# Nanobody design against an EscG/YscG/SsaH family co-chaperone

The target is an EscG/YscG/SsaH family type III secretion system needle protein co-chaperone from Pseudomonadota.

Target sequence: MSPPSFPRLIVELSFAAVSQRLRPEVKEILAALPDWIDDPQQLARCEAMLLYSLGRYRAAAKRLAKLSADDCVQLRGLVLMKTQQMPNSLTPPESCS

Starting nanobody, numbered sequentially: QVQLVESGGGLVQAGGSLRLSCAASGAFRSLDIVTWFRQAPGKEREFVAAVSVSDGSATYLPSVKGRFTISRDNAKNTVYLQMSSLKPEDTAVYYCGGLDLSDDDDDGVQDYWGQGTQVTVSS

This is the structural model for those sequences.
């Protein structure tokens, strides 16, 4: 018997909620996660997934940085892809000085 | 501000090796993560590998794990992607990007990027 864990259930419901324009509700869940999840690694995984669902990719990367590099590889790749606006070879910035 | 310049691309036969460099100018040490991406003609960009500037830990796309090694040399402000056992499907323009995690809420925006270096693997 392996029913979905509470953190997994929260993540799945949050992704569905964001797709239904319930972003404020997902933000409330995100804020409550530290009260519901005791394991620091599981907390970081759930926070990263919810932040990704909200489009907060830099914040998701910060949570993933707390985890081993071999943890959440697929999400990590997606998050890093979203933080990058590649390629800019046709119109690179000329100068900032 | 940090500018990144990719180099080391070229034409190589299948099974061969190539080392790409991502050289940073400016505040390299302000970056937390340096990432290699690639884009083949007519395809979406894909993540290849990332390295933590502070501790050197690395993450790889599963299809390149074991063949590619990402590393950094903080003394030279450079990140390397050592590619071995190259296959024609590795043919792409390779880009490096840098991410500074000091600010938490500007989502979806690359902090720093390069112009790319072409890698072509012939059979």
């Amino acid at each position: 018997m392996s029913p979905p864990s509470f953190p997994r259930l929260i993540v799945e419901l949050s992704f569905a909620a964001v797709s239904q324009r319930l972003r404020p509700e997902v933000k409330e869940i995100l804020a409550a996660l530290p009260d519901w999840i005791d394991d620091p690694q599981q907390l970081a995984r759930c926070e990263a997934m919810l932040l990704y669902s909200l489009g907060r990719y830099r914040a998701a990367a910060k949570r993933l940085a707390k985890l081993s590099a071999d943890d959440c590889v697929q999400l990590r790749g997606l998050v890093l892809m979203k933080t990058q606006q590649m390629p800019n070879s046709l119109t690179p910035p000329e100068s900032c000085s | 501000q940090v500018q990144l310049v990719e180099s080391g691309g070229g034409l190589v036969q299948a099974g061969g090796s190539l080392r790409l460099s991502c050289a940073a100018s400016g505040a390299f040490r302000s970056l937390d993560i340096v990432t290699w991406f690639r884009q083949a003609p007519g395809k979406e960009r894909e993540f290849v590998a990332a390295v933590s500037v502070s501790d050197g830990s690395a993450t790889y796309l599963p299809s390149v794990k074991g063949r590619f090694t990402i590393s950094r040399d903080n003394a030279k402000n450079t990140v390397y992607l050592q590619m071995s056992s190259l296959k024609p499907e590795d043919t792409a323009v390779y880009y490096c990007g840098g991410l500074d995690l000091s600010d938490d809420d500007d989502d979806g925006v690359q902090d720093y990027w390069g112009q790319g270096t072409q890698v072509t693997v012939s059979s």

All structures and changes in binding described here come from computation, not experiment.

## Step 1: L99F/S102L

This pair of CDR3 swaps is predicted to destabilize the complex. In the starting design, binder L99 rests against target T83, while binder S102 only grazes target K62. The variant cannot be placed reliably on the target. Both replacements are bulkier and may crowd the loop, but their effects cannot be separated. The starting design remains the incumbent, the best so far.

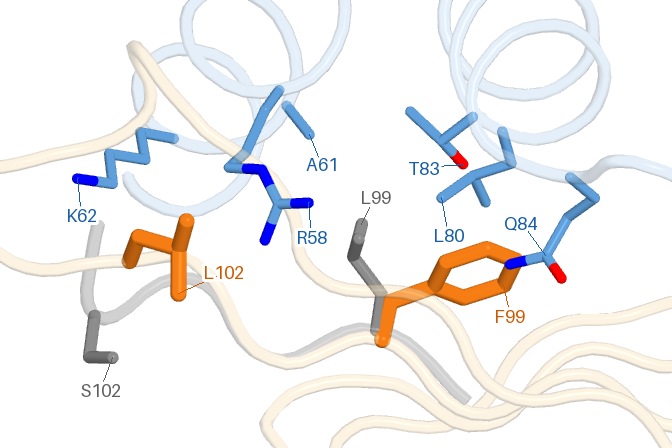
L99F/S102L near target K62 and T83, with old side chains gray, new ones orange and target residues blue. Dashes in these pictures mark polar contacts in a single prediction; only those that persist from model to model count as bonds in the text.

## Step 2: L99I

Predicted stability is essentially unchanged by L99I. Isoleucine keeps the contact with target T83 and also reaches target R58. Binder D106 trades its backbone hydrogen bond to target R58 for a salt bridge with target R56, and binder V109 settles against target R58. Either aliphatic shape seems acceptable at position 99, and the incumbent keeps leucine.

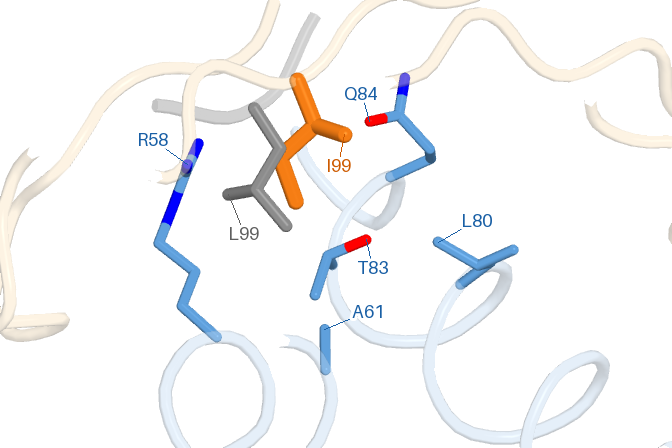
L99I beside target R58 and T83.

## Step 3: T59S/G108I

A less stable complex is predicted for T59S/G108I, and no dependable pose emerges. Binder T59, in CDR2, hydrogen-bonds to the backbone of target A69 and lies against target V73 and R76. Serine retains the hydroxyl but lacks the methyl group that may support this fit. Isoleucine adds bulk where CDR3 G108 skims target Y57, K82, T83 and Q85. Either could be responsible, and neither is kept.

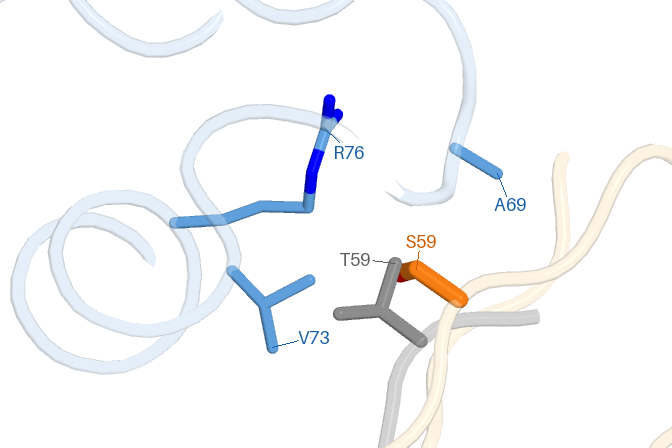
T59S with target A69, V73 and R76.

## Step 4: Q110P

Proline at CDR3 position 110 is predicted to destabilize the complex. Binder Q110 forms a main-chain hydrogen bond with the backbone of target T83, whereas the variant has no well-defined binding mode. Proline lacks an amide hydrogen and restricts backbone angles, either of which could disrupt that pairing. Glutamine stays.

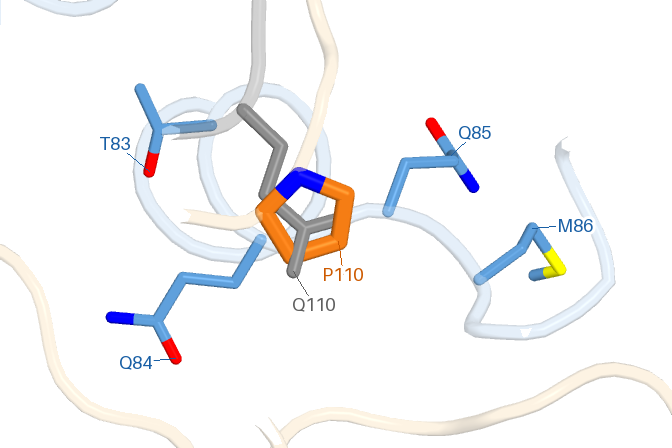
Q110P alongside target T83 through M86.

## Step 5: G108P

G108P is predicted to stabilize the complex and becomes the incumbent. The glycine touched the target only lightly, and the proline makes no consistent contact. The gains lie elsewhere in CDR3: the backbone of binder D103 hydrogen-bonds to target K62, and binder D105 meets target A59 and K62, although binder D106 loses its backbone bond to target R58. Proline may act indirectly, holding the loop in a useful shape.

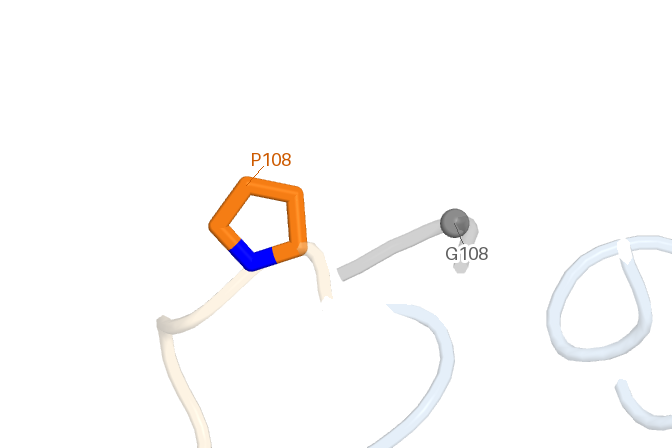
G108P, with no target residue near enough to be drawn.

## Step 6: V109D

The model predicts that V109D destabilizes the complex. Binder V109 brushes target R58 and T83 in the incumbent, and with aspartate the pose becomes uncertain. A nearby arginine might seem to invite an acid, but stripping water from a carboxylate may cost more than the pairing repays. Valine is retained.

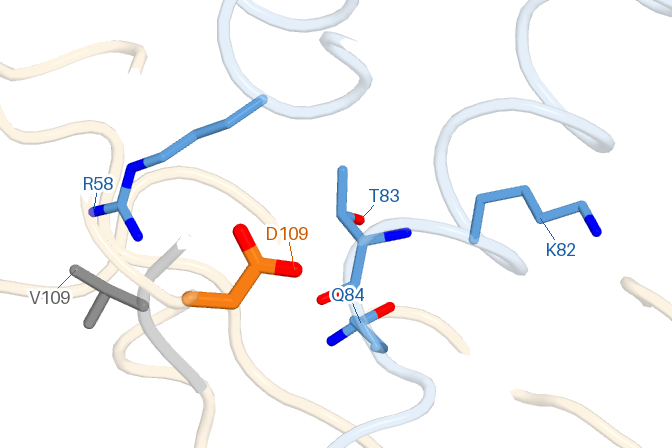
V109D near target R58 and T83.

## Step 7: D105P

With D105P, predicted stability falls. Binder D105 sits against target A59 and K62 and forms a salt bridge with that lysine. Proline removes the charge and constrains the backbone, and either effect could explain why the variant finds no reliable pose. The incumbent stands.

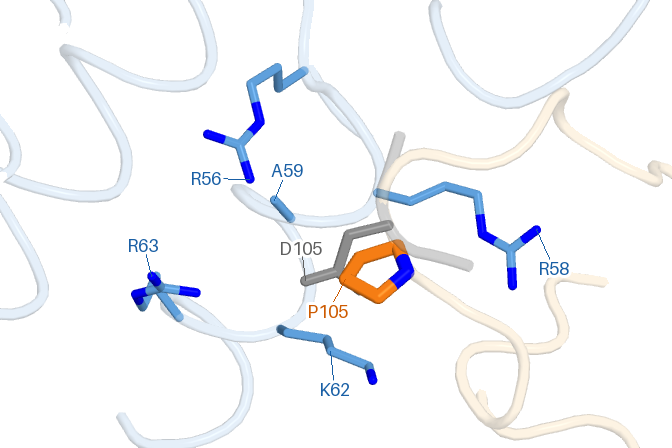
D105P near target R56, A59 and K62.

## Step 8: L99H/L101D

Together, these swaps are predicted to destabilize the complex severely. Binder L99 contacts target T83, while binder L101 lies against target K62 and hydrogen-bonds to it through the backbone. The variant cannot be positioned with confidence. Replacing both leucines with polar residues probably removes useful nonpolar surface, though the share of each is unknown. Both leucines stay.

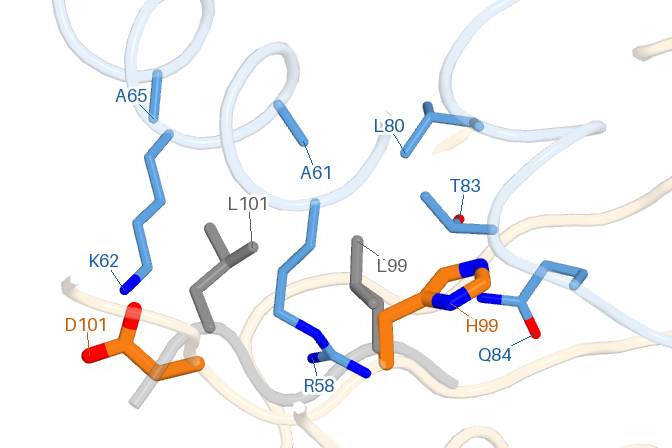
L99H/L101D near target A61, K62 and T83.

## Step 9: D103G/D107S

D103G/D107S is predicted to stabilize the complex, giving a new incumbent. Binder G103 gives up the aspartate's contact with target R58 but preserves the backbone bond to target K62. Where binder D107 only grazed target R58, serine hydrogen-bonds to it through both backbone and side chain. Framework R45 also gains a hydrogen bond to the backbone of target M81.

Removing acids from the run at binder positions 103 to 107 may ease repulsion within the loop, but neither swap can be credited alone.

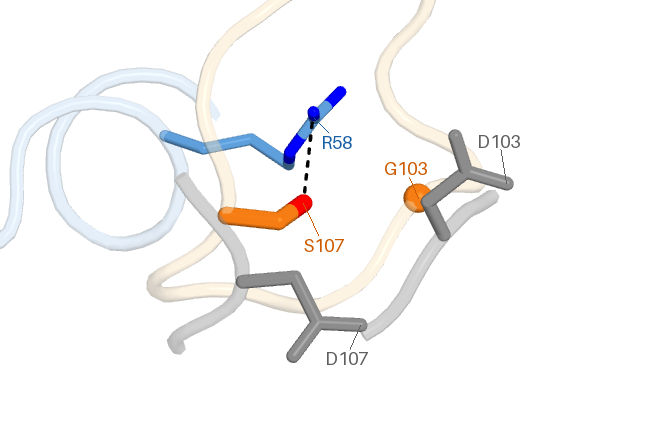
D103G/D107S around target R58.

## Step 10: V109D

On this incumbent, V109D is again predicted to destabilize the complex. Binder V109 now fits against target R58 and T83. Aspartate replaces that packing with a salt bridge to target R58, and the side chain of binder S107 loses its bond to the same arginine. The ion pair apparently fails to repay what it displaces, so valine stays.

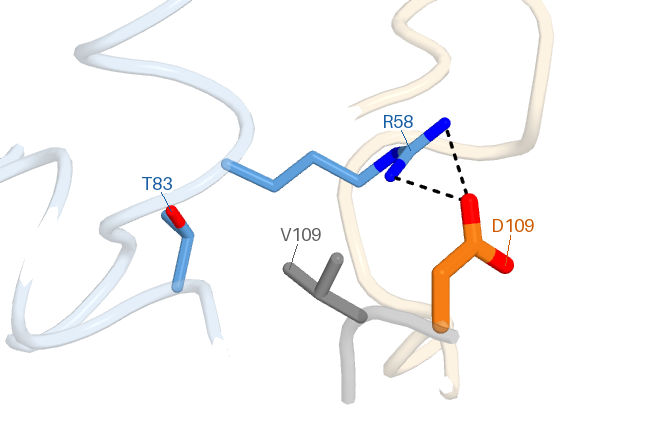
V109D with target R58 and T83.

## Step 11: S57G/V109D

Destabilization is the prediction for S57G/V109D. Binder position 57, in CDR2, only skims target A69 as either serine or glycine. Binder D109 loses valine's packing and merely brushes target R58. Binder T35, G97 and L99 gain contacts with target Q84, evidently without compensating. Given its earlier results, the aspartate is the likelier cause, and the incumbent is unchanged.

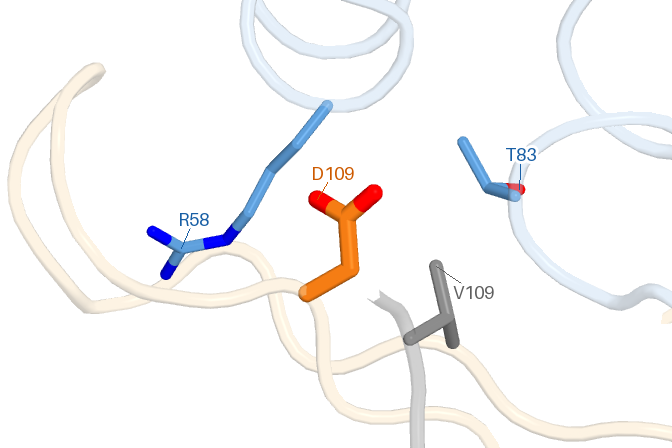
V109D, from the S57G/V109D variant, near target R58 and T83.

## Step 12: F28L/R29S/D111N

These swaps leave predicted stability about where it was. Binder positions 28 and 29, in CDR1, have no lasting target contact before or after, and CDR3 position 111 shifts a faint contact from target Q85 to Q84. Binder R45 and S107 lose hydrogen bonds to target M81 and R58 respectively, and binder W113 leaves target P87. The contacts do not explain why this costs so little. The variant is not adopted.

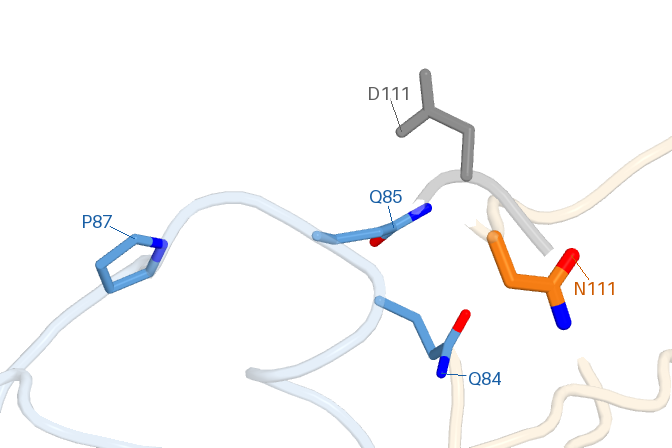
D111N near target Q84, Q85 and P87.

## Step 13: T35A/S107D/P108Q

The combination is predicted to destabilize the complex. Binder position 35, in CDR1, stays in marginal contact with target L80. Binder D107 keeps the backbone bond to target R58 but loses serine's side-chain bond. Binder Q108 gains a hydrogen bond to the backbone of target Q85, while binder R45 loses its bond to target M81. Giving up the rigid proline and restoring an acid may outweigh the new bond. None of the swaps is kept.

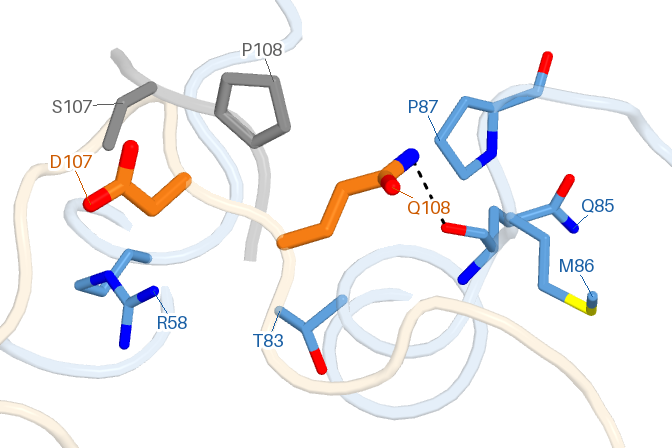
S107D/P108Q near target R58 and Q85.

## Step 14: T59A/G97T

A large loss of stability is predicted for T59A/G97T, which has no trustworthy pose. Alanine cannot make binder T59's side-chain hydrogen bond to target A69 and offers less surface to target V73 and R76. Threonine at CDR3 position 97 adds a branched side chain where glycine just reaches target Q84. Lost contact and crowding are both plausible causes, and the incumbent holds.

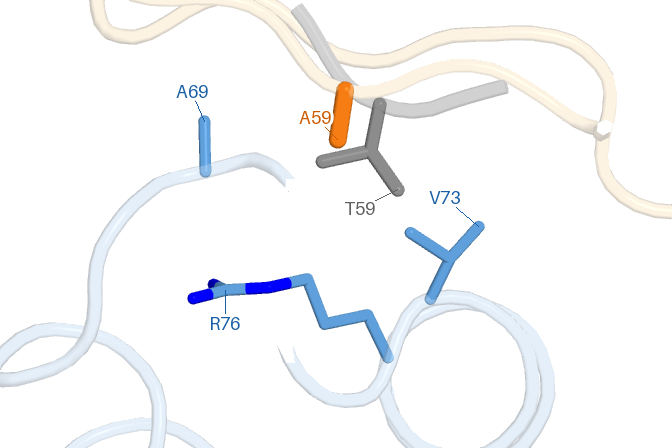
T59A with target A69, V73 and R76.

## Step 15: F28L/V109Y/D111N

This set is predicted to stabilize the complex and becomes the incumbent. Binder L28 remains away from the target, and binder N111 lightly touches target Q84 and Q85. Binder Y109 contacts target R58 and T83, as valine did, but offers a broad ring that suits an arginine neighbor. Binder D105 gains contact with target R56 and loses its salt bridge to target K62. The bonds from binder D106 to target R56 and binder R45 to target M81 also disappear.

The other two swaps were part of the neutral step 12, which points toward tyrosine, although that step also included R29S.

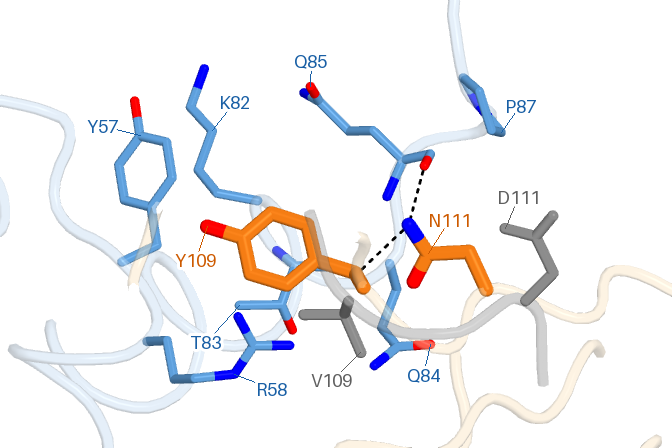
V109Y/D111N near target R58, T83, Q84 and Q85.

## Step 16: A50F/L101V/Y109W

A50F/L101V/Y109W is predicted to destabilize the complex sharply, and its pose is unresolved. Phenylalanine adds a ring where CDR2 A50 just reaches target L80. Valine shortens binder L101, which lies against target A61 and K62, and tryptophan enlarges the ring facing target R58 and T83. Any of these could spoil the fit, so the incumbent is retained.

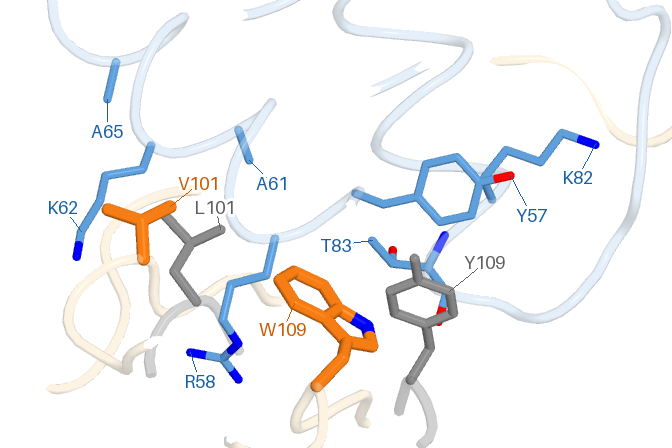
L101V/Y109W near target R58, A61, K62 and T83.

## The final design

The best design comes from step 15 and carries F28L/D103G/D107S/P108's parent swap G108P, together with V109Y/D111N. It is predicted to form a far more stable complex than the starting nanobody, with a confidently modelled interface.

Final sequence: QVQLVESGGGLVQAGGSLRLSCAASGALRSLDIVTWFRQAPGKEREFVAAVSVSDGSATYLPSVKGRFTISRDNAKNTVYLQMSSLKPEDTAVYYCGGLDLSGDDDSPYQNYWGQGTQVTVSS

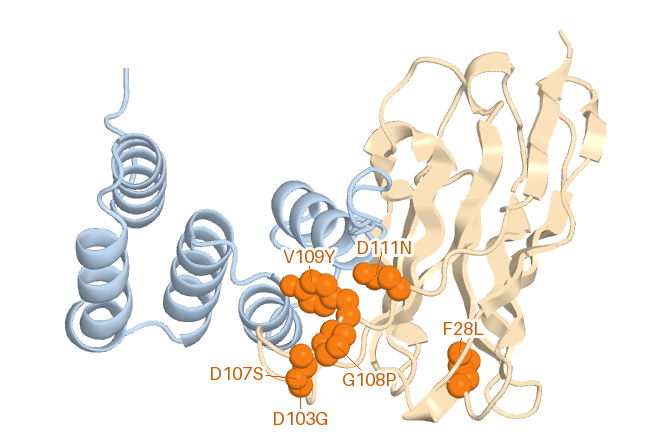
The final complex, with the target pale blue, the binder pale orange and side chains changed from the start as orange spheres.

## What this target wants

The predictions favor a CDR3 shaped around target R58, which hydrogen-bonds to the backbones of binder D100, D104, S107 and P108. Proline at binder position 108 appears to support that shape, and the G103/S107 pair is preferred over aspartates. Binder D105 supplies an acid that ends up paired with target R56.

Nonpolar surface is favored beside these bonds: leucine or isoleucine at binder 99 against target T83, leucine at 101 against target A61 and K62, and tyrosine at 109 against target R58 and T83. Outside CDR3, the modelled interface uses hydrophobic binder I33, F37 and F47 over target G77, L80, M81 and Q84, and binder W113 along target Q84 to M86. Binder T59 provides a hydroxyl for the backbone of target A69, and binder K65 a positive charge for target D70.

The predictions argue against aspartate at binder 109 and proline at 105 or 110. They also suggest caution with shrinking binder T59, making L99 and L101 polar, or adding bulk at 50 or 97, though those swaps were tested only in combinations.